# Designing a minibinder against an Actinomycetes ABC transporter

Our target was an ABC transporter from Actinomycetes, possibly just one domain of it.

Target sequence: MNPGLRATGLRKAYRDLVVFDDLELDVPGGGILALTGSNGTGKSTLLECLAGAAPLDAGVIEVGGERSEPSSARHWRAVFGILDDFTWLPDLTVADHLMLMAPGPAPAEVEAALDAFGVAALGRRMPDSLSSGQRRRAALAAARVRPWRVLLLDEPEQHLDAAGVRTLADELTALATPDRCVVLASHSGALVDRLDCAVLDLTPDRA

Starting minibinder: MISGVEIYRRIKKANLEAVRIVDVRPDTVELQLLDQKGNIHTLKLPRDDSPEGRREFERKMEEFERKYGR

Computed backbone of the complex, before any changes:
């Protein structure tokens, strides 16, 4: 079993509000983990902390079996988060944005990535000419061209119809090669069921 | 204004990758770029295409390309 993402003793609080404490997760290489729970249970905060976009109050993250500081360049290279809308250059096409993230010249890889998410015809479009669903699909396509070991997704099914959710599930399964892993927050039972993946329910215990 | 296409071409010619587009404003763009050694660098570029803005853009890009490009 290849190592993937391991986190131990994670803590995040905002003043008196503890979002999570002593949280553990272990996603092996090739694994997918779905974070579940109602809104406000800390799914997005956890993903932001794992990505290094928000600081942890305590805990350790390991990527590929090695300790990884979330604020470090090494962590940001290895951990790719699609957590909110991408910041797009308004005068650069969708395809050129993906080319910017890819190692070396990659026009065929970018075209194939856009095609996999049903937006191949939009590659020459500017991002501000796309619907929110089209921008979401274009952003998800970046996962096929940008190098990473850990992919983090916050409600990636948002703005997708049922066919789009099936495509997303199949693409994530394919992307989770033995040296990679995926963590996603999702409200979609259809997505989680199709992934047939491990689940971490962040809902607090009932009193 | 200095276009995203020009920024893209300079970055790719230098064999660099954008890890993230951090911020885009009318007068600036901020990028996190990965060099060939695996280090990430923040580069903040003017977008103003006046003679002054163009000179500053070229100065920053040339310095960055010299230090981290390949």
């Amino acid at each position: 079993m290849n190592p993937g993402l391991r986190a131990t003793g994670l803590r995040k609080a905002y003043r008196d509000l503890v979002v999570f404490d002593d949280l553990e997760l272990d996603v092996p290489g090739g694994g997918i983990l779905a974070l579940t729970g109602s809104n406000g249970t800390g799914k997005s905060t956890l993903l932001e902390c794992l990505a290094g976009a928000a600081p942890l109050d305590a805990g350790v993250i390991e990527v590929g079996g090695e300790r990884s500081e979330p604020s470090s360049a090494r962590h940001w290279r290895a951990v790719f988060g699609i957590l909110d809308d991408f910041t797009w250059l308004p005068d650069l096409t969708v395809a050129d944005h993906l080319m910017l993230m890819a190692p070396g010249p990659a026009p065929a890889e970018v075209e194939a990535a856009l095609d996999a998410f049903g937006v191949a015809a939009l590659g020459r479009r500017m991002p501000d000419s796309l619907s929110s669903g089209q921008r979401r699909r274009a952003a998800l396509a970046a996962a096929r061209v940008r190098p990473w070991r850990v992919l983090l997704l916050d409600e990636p099914e948002q703005h997708l119809d049922a066919a789009g959710v099936r495509t997303l599930a199949d693409e994530l399964t394919a992307l989770a090669t033995p040296d990679r892993c995926v963590v996603l927050a999702s409200h979609s039972g259809a997505l989680v069921d199709r992934l047939d993946c491990a689940v971490l329910d962040l809902t607090p215990d009932r009193a | 204004m200095i276009s995203g296409v020009e920024i893209y071409r300079r970055i790719k010619k230098a064999n660099l990758e954008a890890v993230r587009i951090v911020d885009v404003r009318p007068d600036t763009v901020e990028l996190q770029l990965l060099d060939q050694k695996g280090n990430i660098h923040t580069l903040k570029l003017p977008r103003d295409d006046s003679p002054e803005g163009r000179r500053e853009f070229e100065r920053k890009m040339e310095e960055f390309e010299r230090k981290y490009g390949r």

Every structure and outcome here came from computer prediction, not from measurement in a lab.

## 1. A18F

We began with A18F, which was predicted to bind the target far more tightly. On the binder's first strand, A18 had rested against target L100 and shared a backbone hydrogen bond with it. Phenylalanine gave up that bond but reached both L100 and M101, so its ring probably covered more of this greasy helical patch. This variant became the baseline.

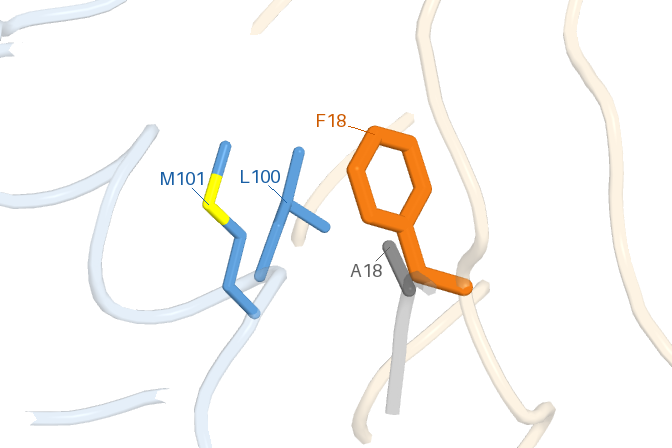
A18F beside target L100 and M101, with the old side chain gray, the new one orange and target residues blue. Dashes in these pictures mark polar contacts in a single prediction; a bond that most other predictions lack is treated as absent in the text.

## 2. Q36R

When Q36R was applied, predicted binding stayed about flat. Neither glutamine nor arginine made lasting contact with the target from this binder loop, so the new charge apparently found no partner. We kept the baseline.

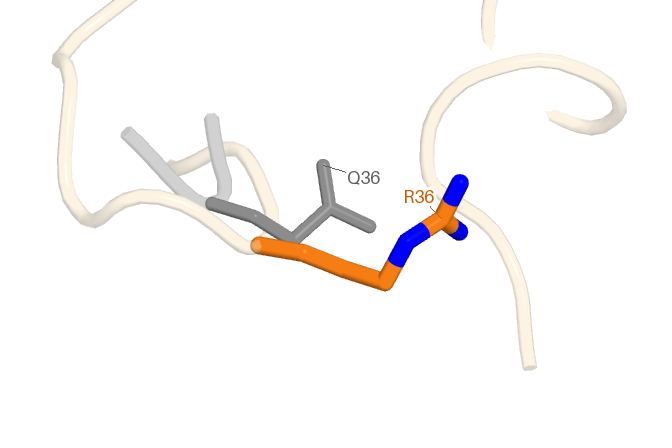
Q36R, with no target residue near enough to draw.

## 3. F18L and I21L

Relative to the baseline, F18L with I21L made a much poorer predicted binder, and both were dropped. On the first strand, binder L18 restored the backbone bond to target L100 but lost M101. Binder L21 kept target T87 and L89 and added W88. Perhaps the ring at 18 was worth more than these gains, though we couldn't separate the swaps.

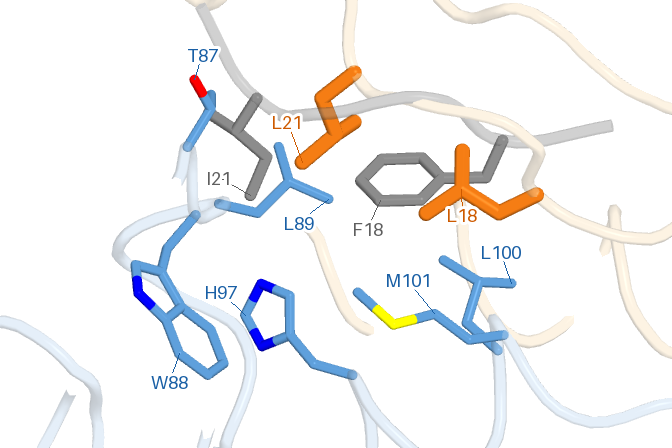
F18L and I21L with target T87, W88, L89, H97, L100 and M101.

## 4. I11L and V19I

For predicted binding, I11L with V19I was strongly detrimental, so neither stayed. In the binder's first helix, I11 had pressed against target L100, and leucine let that contact go. Binder strand position 19 met target W76 either way. That cast suspicion on I11L: leucine is just as greasy, but its different branching may have spoiled the fit.

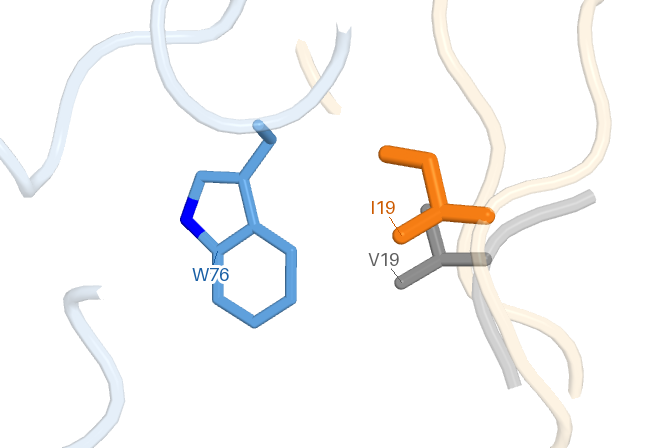
V19I next to target W76.

## 5. G4L and R70W

As for G4L with R70W, the model expected far looser binding and could no longer place the binder reliably. We kept neither. Binder G4, in the first helix, had made a backbone hydrogen bond to target D91, while the terminal binder R70 lay near the like charge of target R77. Leucine may have crowded a spot where glycine fitted, but the bulky tryptophan could also have been responsible.

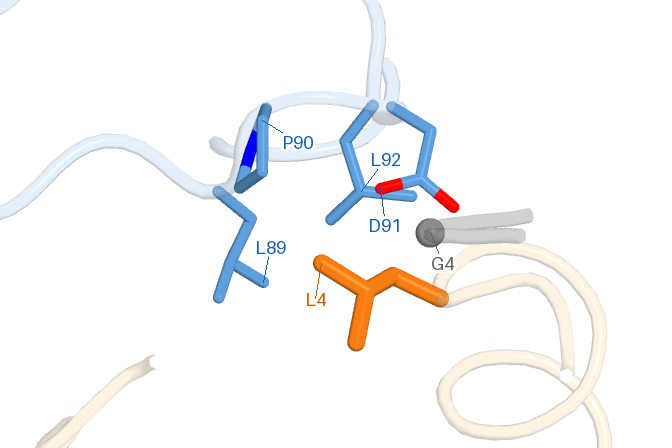
G4L beside target L89, P90, D91 and L92.

## 6. R70A

With R70A applied, computed binding held roughly level. Alanine removed the binder's positive charge near target R77 and made no lasting contact itself. Any repulsion from this chain end had evidently cost little, and the baseline stood.

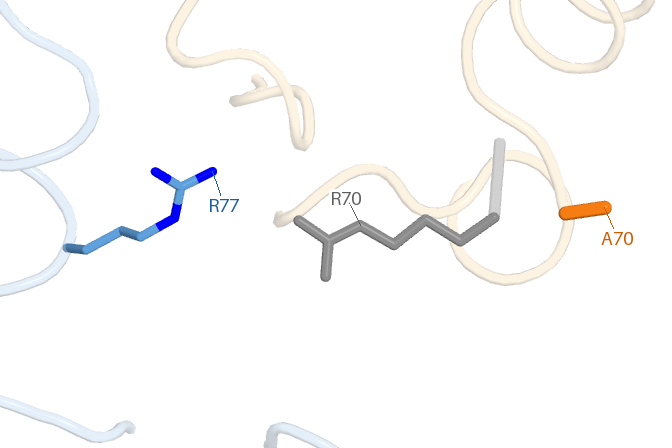
R70A near target R77.

## 7. E17K

Compared with the baseline, E17K gave a far weaker predicted binder and was discarded. On the binder's first strand, E17 had formed a salt bridge with target R77. With lysine there, no trustworthy bound arrangement emerged. The likely reason was that the swap turned an attraction into a repulsion.

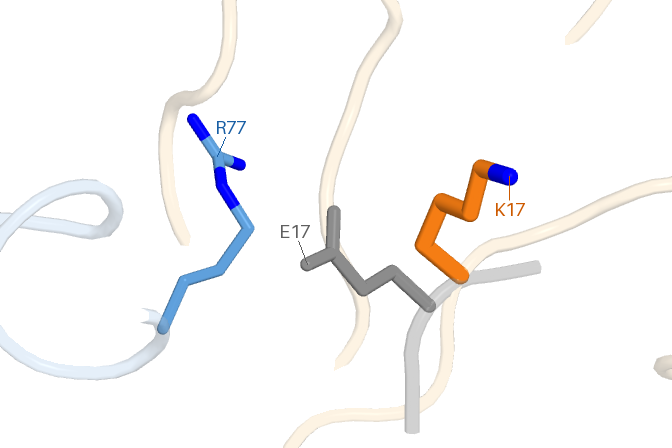
E17K beside target R77.

## 8. V5A and Y8A

For predicted binding, V5A with Y8A was beneficial, and this variant became the baseline. Both sat in the binder's first helix. Position 5 only brushed target D91 and L92, before and after. Binder Y8 had touched target L92, D96, M99 and L100, whereas alanine kept just the leucines.

Meanwhile, binder K12 moved a hydrogen bond from the backbone of target M99 to that of L100, and binder Q32 settled against target W76. Smaller side chains may have let the helix seat more comfortably, though neither swap was tested alone.

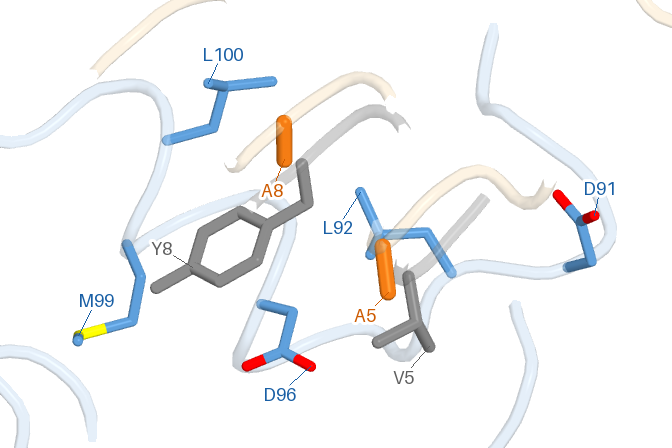
V5A and Y8A with target D91, L92, D96, M99 and L100.

## 9. V22I

Next, V22I was predicted to bind much like the baseline, which we retained. On the binder's first strand, valine had only grazed target T87, and isoleucine made no persistent contact. This position seemed to contribute little.

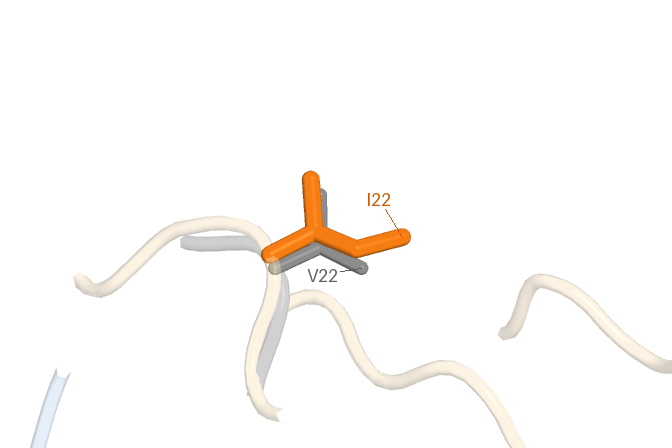
V22I, with no target residue within drawing range.

## 10. R20L and V22I

When R20L and V22I were applied together, predicted binding fell sharply, and we dropped the pair. Binder R20, also on the first strand, had skimmed target W76. Leucine lay more fully against that ring, but binder Q32 lost its hold on it, and binder I22 stayed clear of the target. Since V22I alone had been neutral, R20L was the likelier cause, perhaps by disturbing the packing around W76.

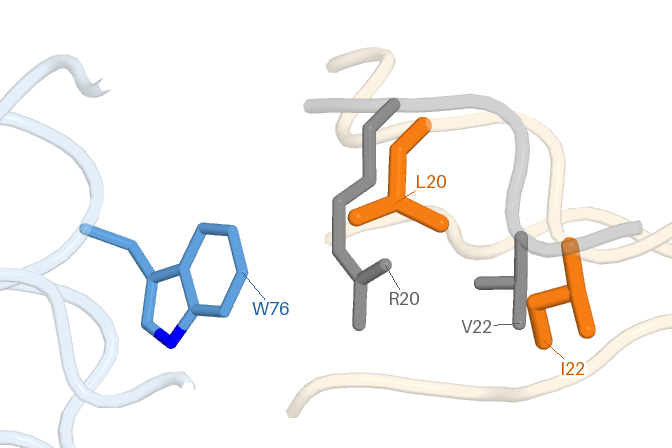
R20L and V22I, shown with target W76.

## 11. L34I

Relative to the baseline, L34I made a roughly equivalent predicted binder and was not adopted. From the binder's second strand, both side chains nestled against target A73 and R77, although neighbouring binder D35 lost its backbone bond to R77. Either hydrophobic shape seemed to serve.

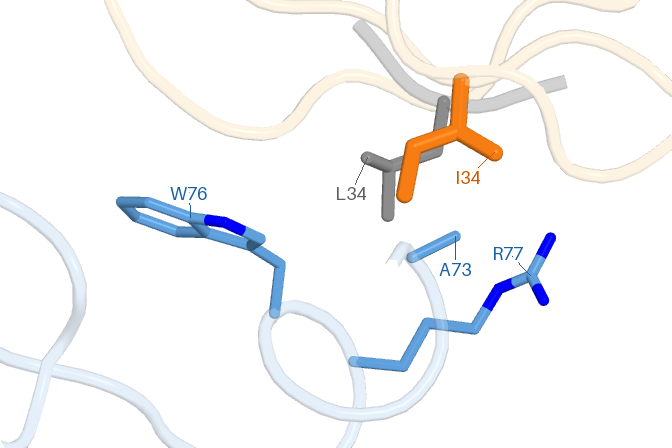
L34I with target A73, W76 and R77.

## 12. I2T and K12V

For modelled binding, I2T with K12V was detrimental, so the baseline stayed. Near the binder's N-terminus, threonine lost isoleucine's faint contact with target D91. In the first helix, binder K12 had lain along target L100 and hydrogen-bonded to the backbone of L100 and A102. Valine, short and lacking an amino group, only brushed L100. That looked like the greater loss, though it was not isolated.

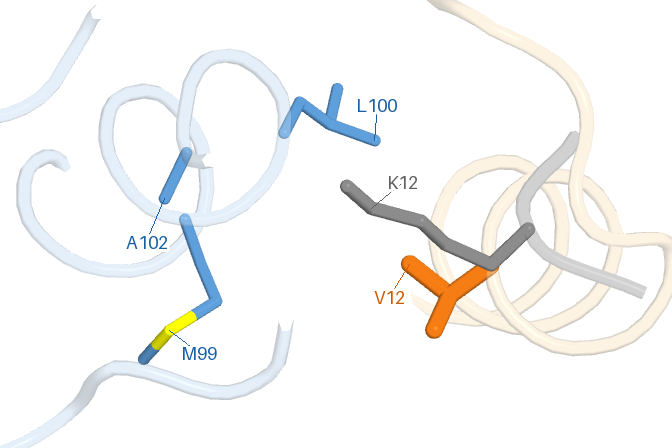
K12V near target M99, L100 and A102.

## 13. V22I and K44R

As for V22I with K44R, the predicted grip was about the same as the baseline's, and neither was kept. Binder position 22 again lost its light touch on target T87. On the binder's third strand, K44R preserved the charge, and neither side chain engaged the target.

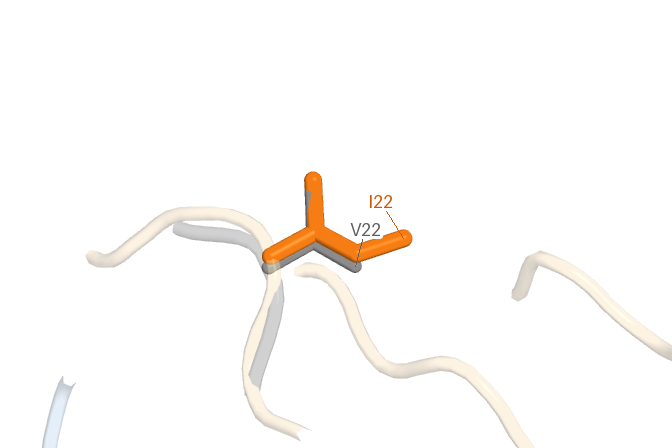
V22I, with no target residue close enough to show.

## 14. Q32H

With Q32H applied, predicted binding went down, and we kept glutamine. From the binder's second strand, Q32 had lain against target W76, which histidine scarcely reached. A flexible side chain may have followed the tryptophan's surface better than a rigid ring could.

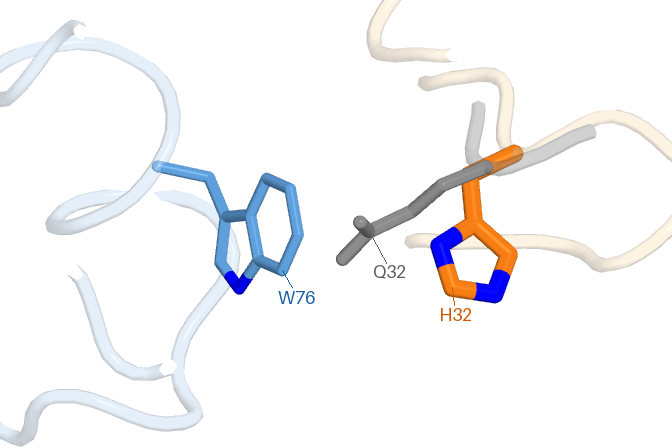
Q32H next to target W76.

## 15. V22I and Q36R

Against the baseline, V22I with Q36R made a poorer predicted binder and was set aside. Binder position 22 still grazed target T87, while the loop swap at 36 lost a marginal contact with target R77. Elsewhere, binder Q32 slipped off target W76. Each swap had been neutral alone, Q36R on an earlier baseline, and these small shifts offered no firm explanation.

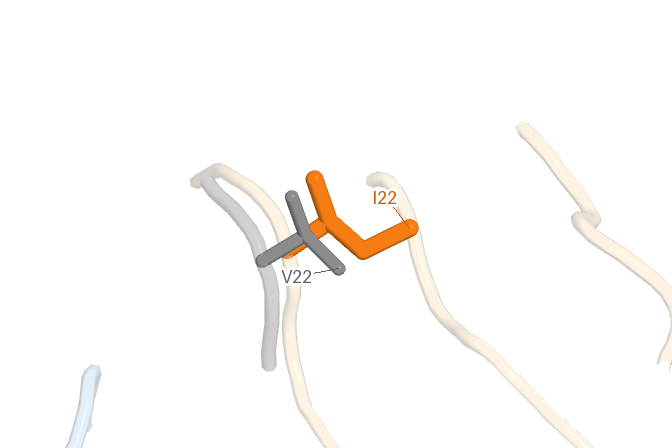
V22I, drawn without target residues because none is close enough.

## 16. R47Q

For predicted binding, R47Q was highly detrimental, so arginine stayed. From a binder loop, R47 had only lightly touched target P90 and D91, and glutamine made no stable contact. That alone hardly explained so large a drop. But R47 had formed a salt bridge with D91 in the starting design, so its charge may still have mattered.

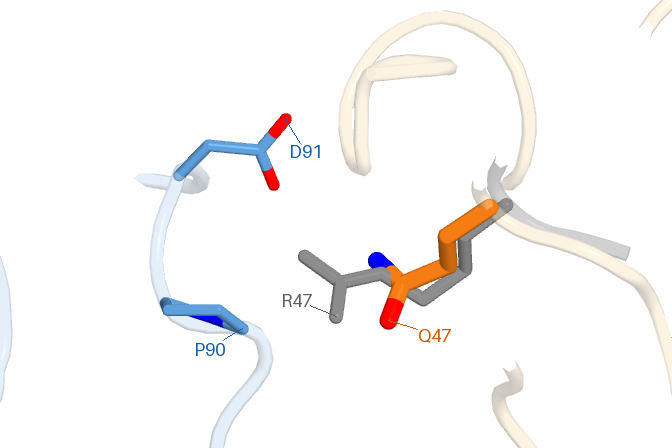
R47Q beside target P90 and D91.

## 17. R20L and S50T

Then R20L with S50T was predicted to bind more loosely, leaving the baseline in place. Binder L20 lost even arginine's slight contact with target W76, and binder loop position 50 stayed off the target throughout. Binder E17 also stopped packing against target R77. Both variants carrying R20L had lost ground, with or without leucine on W76, suggesting that arginine was useful here.

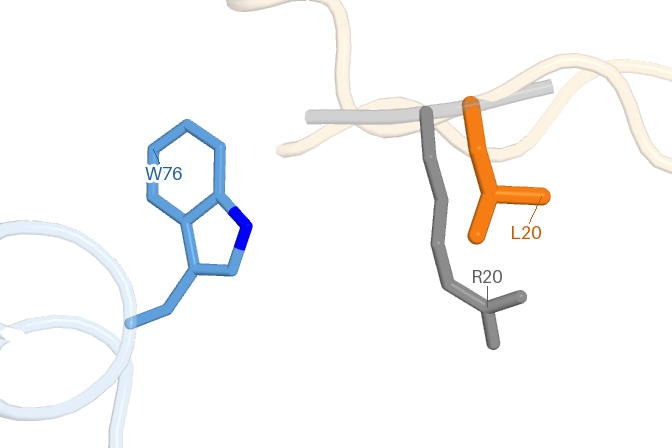
R20L near target W76.

## What the target wanted

The best design was variant 8, carrying V5A, Y8A and A18F. It had a confidently modelled interface and was predicted to bind far better than the start.

Final sequence: MISGAEIARRIKKANLEFVRIVDVRPDTVELQLLDQKGNIHTLKLPRDDSPEGRREFERKMEEFERKYGR

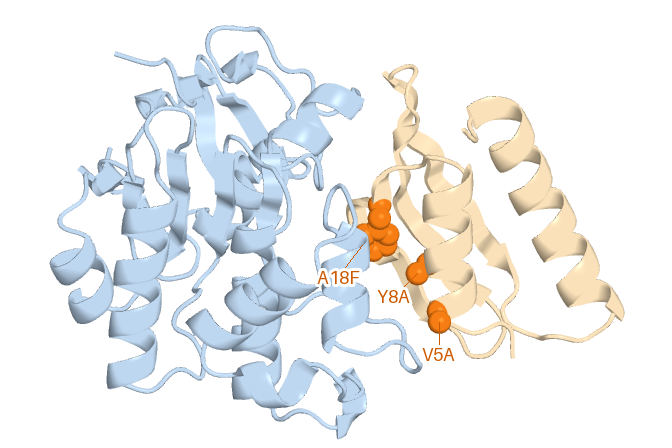
The final complex, with the target pale blue, the binder pale orange and side chains changed from the start as orange spheres.

Above all, the predictions favored a well-fitted hydrophobic cover for target L100 and M101: an aromatic ring at binder 18, supported by isoleucine at 11 and a long lysine at 12 that could bond to the target's backbone. Along the binder's first helix they favored small residues, with alanines at 5 and 8 as a pair and probably glycine at 4.

They also favored complementary charges, with binder E17 facing target R77 and binder R47 near target D91. Around target W76, they preferred glutamine at binder 32 and probably arginine at 20. Hydrophobic binder residues completed the interface, with I21, V24 and V29 on the target's T87–L89 loop, and V19, L34 and I40 along its A73–R77 stretch.

The predictions argued against a positive charge at binder 17, a neutral residue at 47 and histidine at 32. Swaps at binder 22, 36, 44 and 70 brought no predicted gain, and even individually harmless swaps could not be assumed safe together.